The target is a BLUF domain-containing protein from Sphingobium.

Target sequence: MIRKPMVYALLYVSQSNLDGPGGLGAVKDMVAAARLRNASLGVTGALIFAESHFVQVLEGSREAVDELMRSIERDARHRDVRIVREGAVAARRFSGWSLAYAGPPALLGTLLLPDREQDGEWADRLIATMIRFAAAA

Starting binder: MTQDEFSETFGEAALKFSEFVKAVDKGDKKRAKEILDIFKNHKNKTYRKLAKIKVELYYDVKNR

Modelled complex:
């Protein structure tokens, strides 16, 4: 029996390798390219770059998200990529793909405490926060 | 608002929020209040929304 396809969603956190002069410029260049690529693959979501960390939600077909994640995991612009949440969701929660810069790592670290990364409550709060940021536009 | 405009506004709010956190950490209540007033009175609606979210998260975390 054919069921309506579910949206596959993935949330990851990583540490940035874009330190020093030109780091924000490198992030901006990456975002410009990513926006075009994500649109062509039907992927929506949000990216937060805050001092030392990337946090990103990707939504789309399983195949598109998997393809992007292979590229993301190979990308030398960050390290220690850690998938915090993944799975099917009933509908898209982001209308496009957005970049946002967030505050100090302490705010990010508090939302994603290492000993609580598998806690569904924490992952849900982080996703809700990213949805709120994306909707503020 | 373009994605570039959103990113710039988000970054501006994030930098000012970093100043707020530093002021609170130093016990500089006067400066912290000044920054909260800047957030509330900022002319840009998107800035106000973003700053509000950051402040709410900050205090939610501190109260745990």
């Amino acid at each position: 029996m054919i069921r309506k396809p579910m949206v596959y969603a993935l949330l990851y956190v990583s540490q940035s390798n874009l330190d020093g002069p030109g780091g924000l410029g490198a992030v901006k260049d990456m975002v410009a390219a990513a926006r075009l690529r994500n649109a062509s693959l039907g992927v929506t979501g949000a990216l937060i770059f805050a001092e030392s960390h990337f946090v990103q939600v990707l939504e789309g077909s399983r195949e598109a998200v998997d393809e992007l994640m292979r590229s993301i995991e190979r990308d030398a612009r960050h390290r220690d990529v850690r998938i915090v949440r993944e799975g099917a969701v009933a509908a898209r929660r982001f209308s496009g793909w957005s970049l946002a810069y967030a505050g100090p790592p302490a705010l990010l670290g508090t939302l994603l405490l290492p000993d609580r990364e598998q806690d569904g409550e924490w992952a849900d709060r982080l996703i809700a926060t990213m949805i709120r940021f994306a909707a503020a536009a | 608002m373009t994605q570039d405009e959103f990113s710039e506004t988000f970054g501006e709010a994030a930098l000012k929020f970093s100043e707020f956190v530093k002021a609170v950490d130093k016990g500089d209540k006067k400066r912290a209040k000044e920054i909260l007033d800047i957030f509330k009175n900022h002319k840009n609606k998107t800035y106000r929304k973003l700053a509000k979210i950051k402040v709410e998260l900050y205090y939610d975390v501190k109260n745990r």

Every structure here is predicted, and every outcome is computed from the modelled interface rather than measured.

Binder Q3, in helix 1, rests against target R35. What does Q3→M do? The variant ranks far lower than the starting design, which remains the incumbent, or best design so far. No reliable pose emerges, but glutamine's polar amide may suit the arginine better than methionine does.

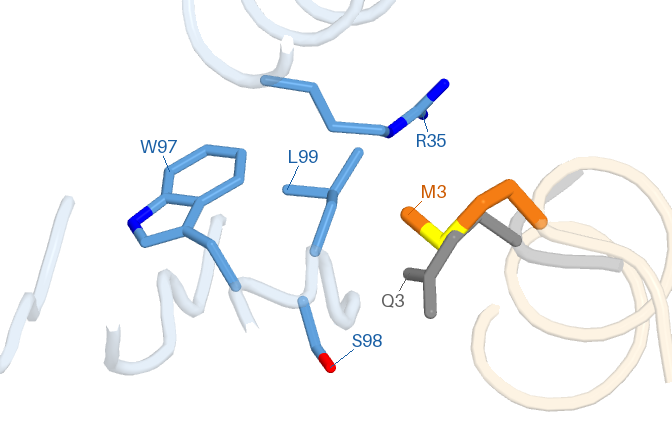
Q3→M is overlaid on the earlier pose, with the old side chain gray, the new one orange and target R35, W97, S98 and L99 blue. In every panel, a dashed line is a polar contact in that particular model; some don't hold up in repeat predictions, and the text doesn't count them.

Binder F6 touches target A137, and E56, in helix 3, forms a salt bridge with target R132. How do F6→L and E56→I fare together? Predicted affinity is lower. The binder's placement is uncertain, and losing either the ring or the charge pair could be responsible.

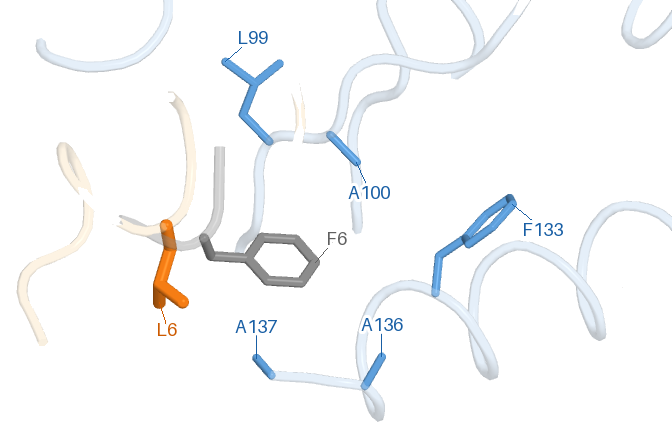
F6→L is overlaid on the earlier pose near target L99, F133 and A137.

Binder T46 hydrogen-bonds to the backbone of target A136. What follows from T46→E? The variant comes out behind in the prediction, without a dependable pose. Glutamate may be too long or too charged for this spot.

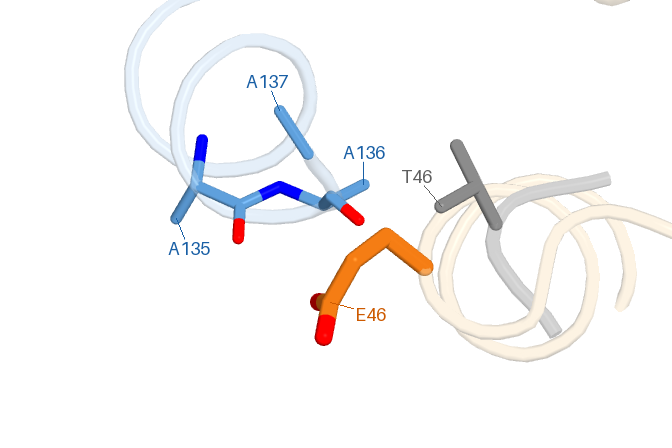
T46→E is superimposed on the earlier pose beside target A135, A136 and A137.

What about A14→S, where the binder's alanine meets target A102? This variant ranks higher and becomes the incumbent. S14 makes no steady contact itself, but binder F6 now reaches target L99 and binder F17 reaches target L107, suggesting that helix 1 settles differently.

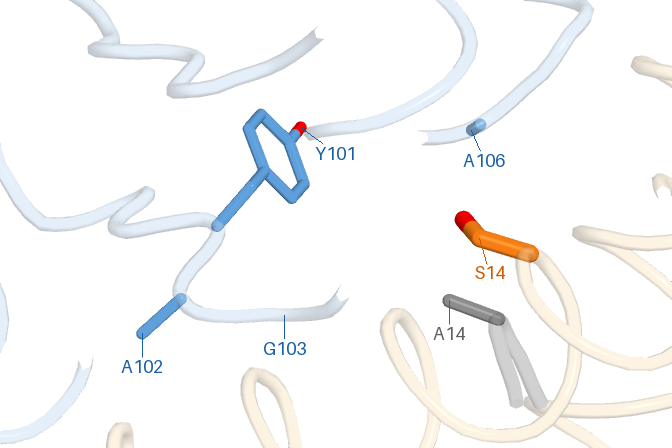
A14→S appears with target Y101, A102, G103 and A106.

Binder T46 still bonds to the backbone of target A136. How does T46→K compare? Predicted affinity is far lower, and no clear pose forms. With both charges now disfavored, the position probably prefers something compact and neutral.

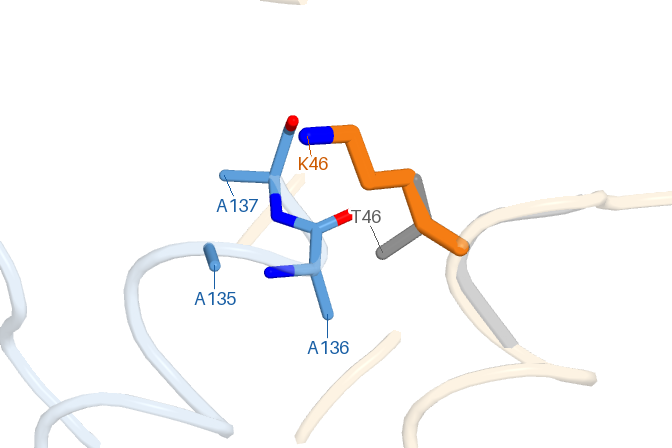
T46→K is laid over the earlier pose near target A135, A136 and A137.

Binder F10 lies against target Y101 and F133. What happens with F10→I? The variant ranks far lower and cannot be placed reliably. A short, branched side chain probably cannot span these aromatic neighbors as a flat ring does.

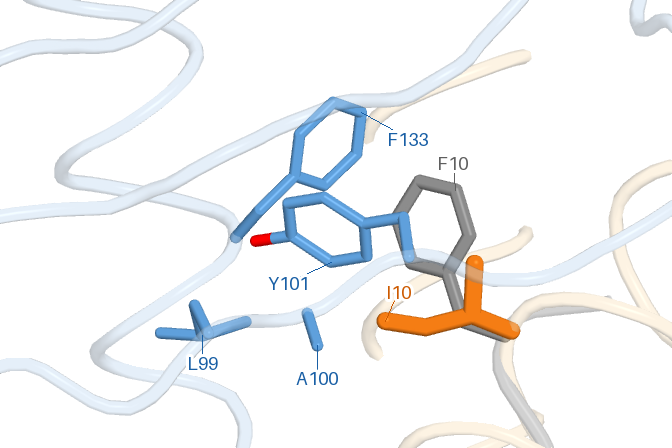
F10→I is overlaid on the earlier pose among target A100, Y101 and F133.

Binder G11 grazes target G103, while T46 bonds to the backbone of target A136. Where do G11→H and T46→V lead? The pair comes out ahead in the prediction, and both edits are kept. H11 lies against target Y101, and V46 against target A137. Binder D4 gains a salt bridge to target R35, and binder S7 touches target L99 and hydrogen-bonds to its backbone. Helix 1 seems more fully engaged, though this variant cannot separate the edits.

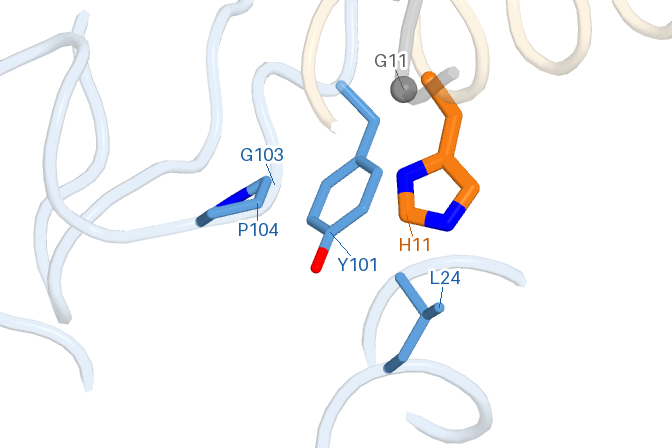
G11→H is shown with target L24, Y101, G103 and P104.

Binder F10 now contacts target A100, Y101, A102 and F133, whereas binder Y58 has no steady partner. What do F10→I and Y58→Q yield? Predicted affinity is much lower, with no trustworthy pose. The earlier result for F10→I makes it the likely cause, leaving the effect of Y58→Q unknown.

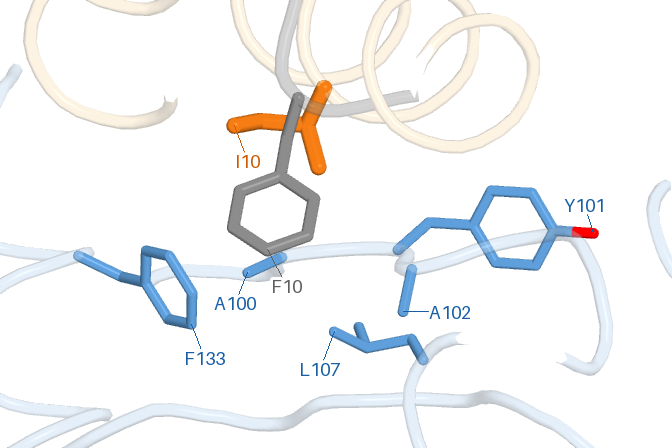
F10→I is superimposed on the earlier pose near target Y101, A102, L107 and F133.

How does F10→L do against those same target residues? It falls far behind in the prediction, and its placement is uncertain. Leucine is hydrophobic too, so the ring's size and shape appear to matter.

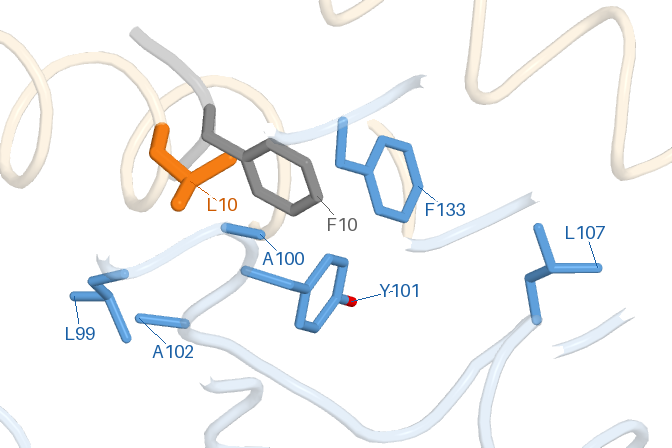
F10→L appears among target Y101, A102, L107 and F133.

Binder E8 forms a salt bridge with target K28, and the binder's terminal R64 touches the like-charged target R125. What is the effect of E8→D with R64→F? The variant ranks lower. D8 only brushes target K28, and F64 rests on target R116. Shortening the acid may cost a useful charge pair, but either edit could contribute.

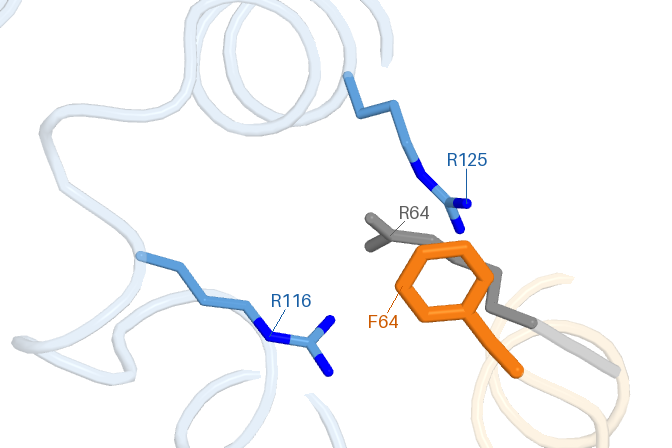
R64→F is drawn with target R116 and R125.

Binder L50, in helix 3, nestles against target F133 and A136. What comes of L50→A? Predicted affinity is far lower, and the pose is unresolved. Alanine's methyl group probably leaves a gap in this hydrophobic patch.

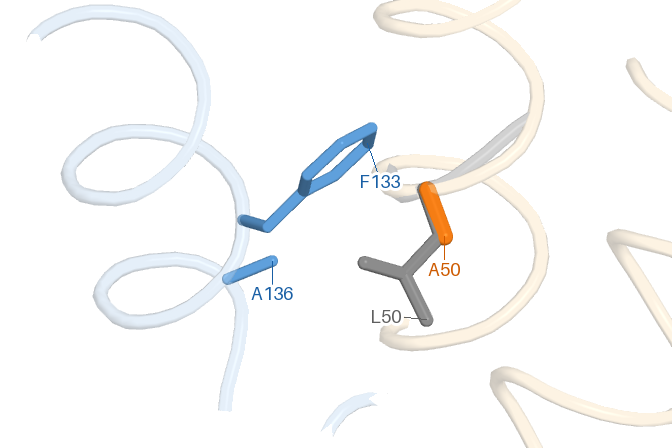
L50→A is overlaid on the earlier pose beside target F133 and A136.

Binder R64 sits against the positive target R125. What does reversing its charge with R64→D do? The variant ranks much lower and has no reliable pose. Simple electrostatics would suggest the opposite, and the contacts do not explain the result.

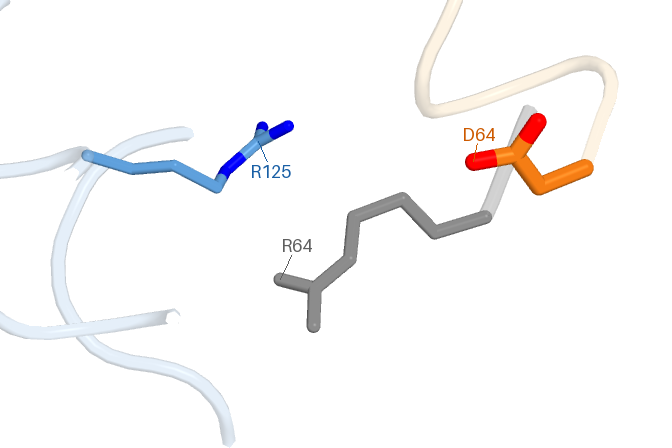
R64→D is laid over the earlier pose next to target R125.

Binder I53 presses on target R132 and F133. How does I53→M fare? It comes out far behind in the prediction. M53 keeps the same partners, and binder H11 even gains target L24, so the contacts offer no explanation. Isoleucine's compact shape may fit better than a flexible chain.

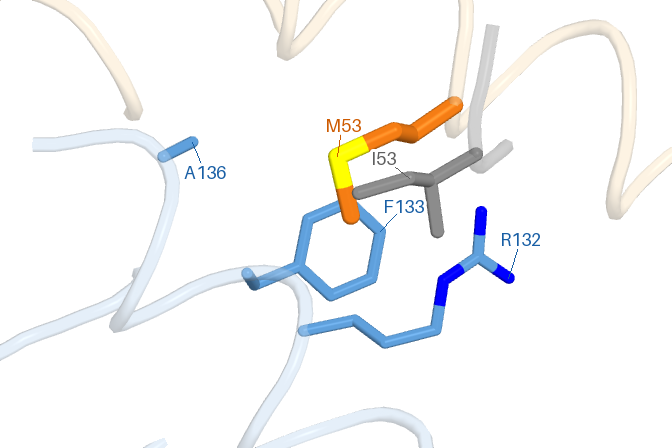
I53→M is shown beside target R132, F133 and A136.

And I53→Y, which puts a ring where isoleucine meets target R132 and F133? Predicted affinity is again far lower. Tyrosine also retains those neighbors, which suggests that precise fit matters more than simply reaching them.

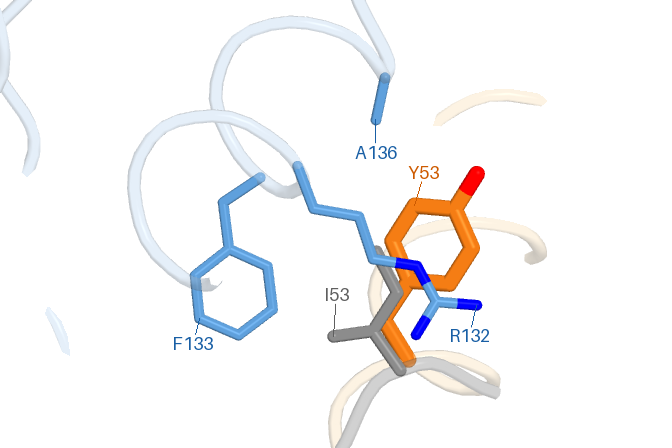
I53→Y appears with target R132, F133 and A136.

Binder K54 leans on target F133. What results from K54→S? The variant ranks about level, and the incumbent stays. S54 hardly reaches target F133, and binder S7 loses its packing against target L99. Lysine apparently adds little net benefit here.

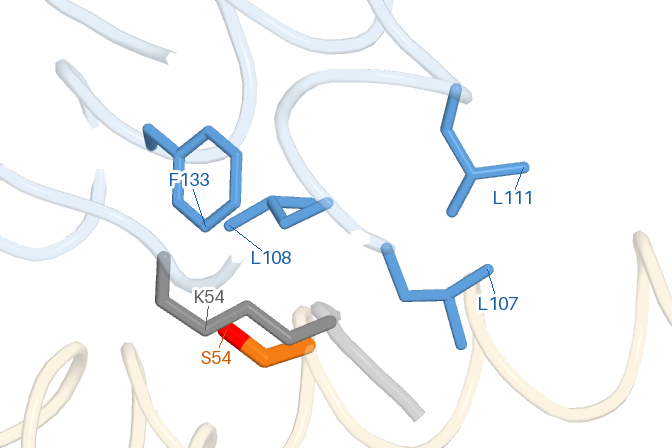
K54→S is drawn near target L107, L111 and F133.

What if K54→M replaces that lysine against target F133 instead? Predicted affinity is higher, making this variant the incumbent. M54 keeps the contact, although binder S7 again loses its packing on target L99. Methionine plausibly offers the nonpolar reach that serine lacks, without bringing lysine's charge to a hydrophobic surface.

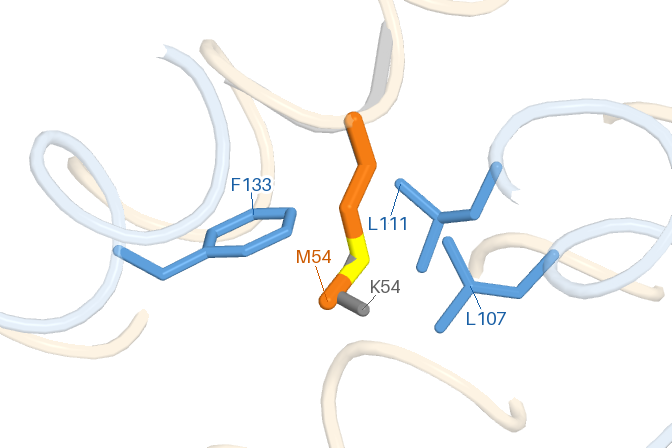
K54→M is shown with target L107, L111 and F133.

Binder V46 now touches target A136 and A137. How does the reversion V46→T compare? Predicted affinity is essentially unchanged, so valine stays. T46 recovers its hydrogen bond to the backbone of target A136. Either small, branched residue seems to serve, hinting that G11→H supplied the earlier joint gain.

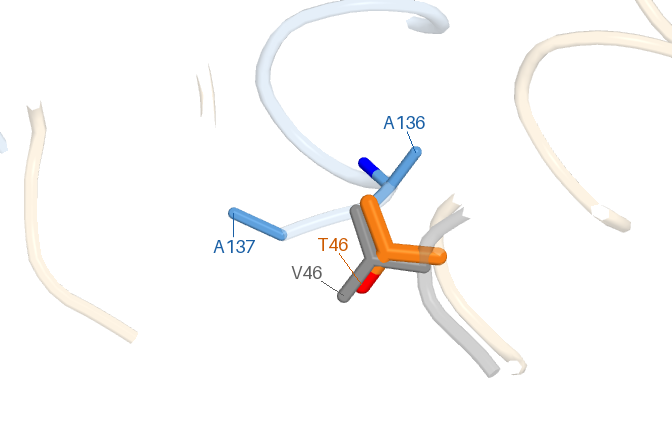
V46→T appears beside target A136 and A137.

Binder Q3 contacts target R35 and S98, and binder I53 contacts target R132 and F133. What do Q3→D and I53→P bring? The variant ranks far lower, with no settled pose. Proline likely disrupts helix 3, but the aspartate's share cannot be separated.

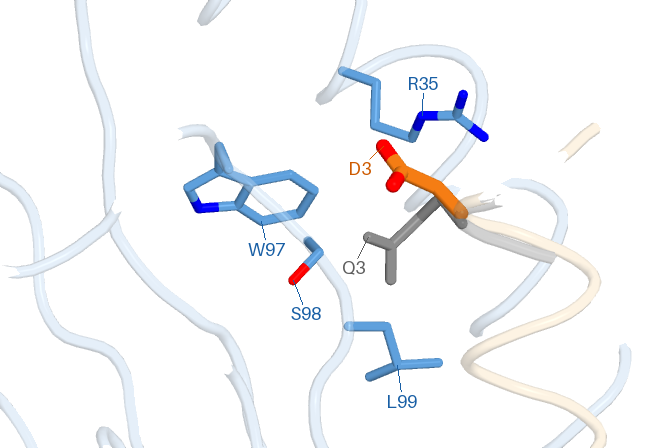
Q3→D is drawn with target R35, W97, S98 and L99.

Binder S7 bonds to the backbone of target L99 and touches target Y101, while binder F10 sits among target A100, Y101, A102, L107 and F133. How do S7→N and F10→W fare? They come out behind in the prediction. N7 only skims target A100 and Y101. W10 keeps target Y101 and F133 and hydrogen-bonds to the backbone of target A102, which binder S14 no longer touches. The larger side chains may crowd helix 1 against the target's strand, though neither edit is isolated.

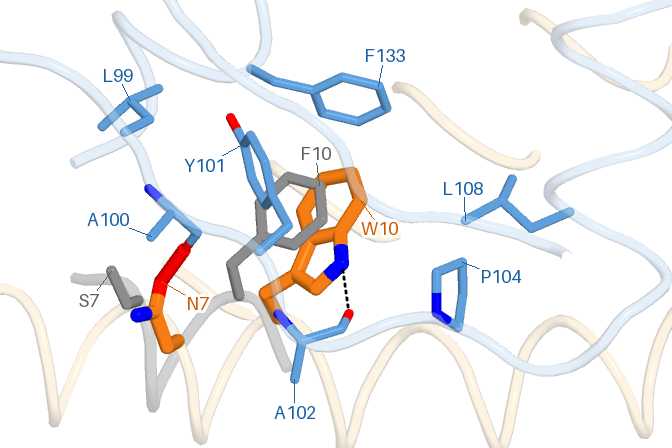
S7→N and F10→W are shown among target L99, A100, Y101, A102 and F133.

The best design overall carries G11→H, A14→S, T46→V and K54→M. It ranks far higher than the start, and its interface is predicted with confidence.

Final binder: MTQDEFSETFHEASLKFSEFVKAVDKGDKKRAKEILDIFKNHKNKVYRKLAKIMVELYYDVKNR

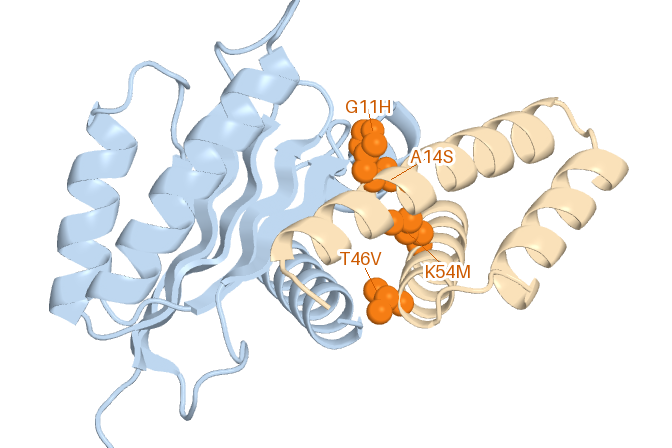
The whole final complex shows the target in pale blue and the binder in pale orange, with side chains that differ from the start as orange spheres.

The predictions favor a binder that lays helix 1 along the target's strand from S98 to A102 and sets helix 3 against the target's helix around F133. On helix 1, they favor phenylalanine at 10, between target Y101 and F133, along with serine at 14 and probably histidine at 11. Polar binder residues complete this side: Q3 and D4 meet target R35, and S7 bonds to the strand's backbone.

On helix 3, they favor leucine at 50, isoleucine at 53 and methionine at 54, all against target F133, with valine or threonine at 46. Binder E56 pairs with target R132, though its value is not tested alone. The edits to avoid are aliphatic replacements at 10, methionine at 3, long charged residues at 46, truncation at 50, longer or bulkier side chains at 53 and, for reasons the contacts leave open, aspartate at 64.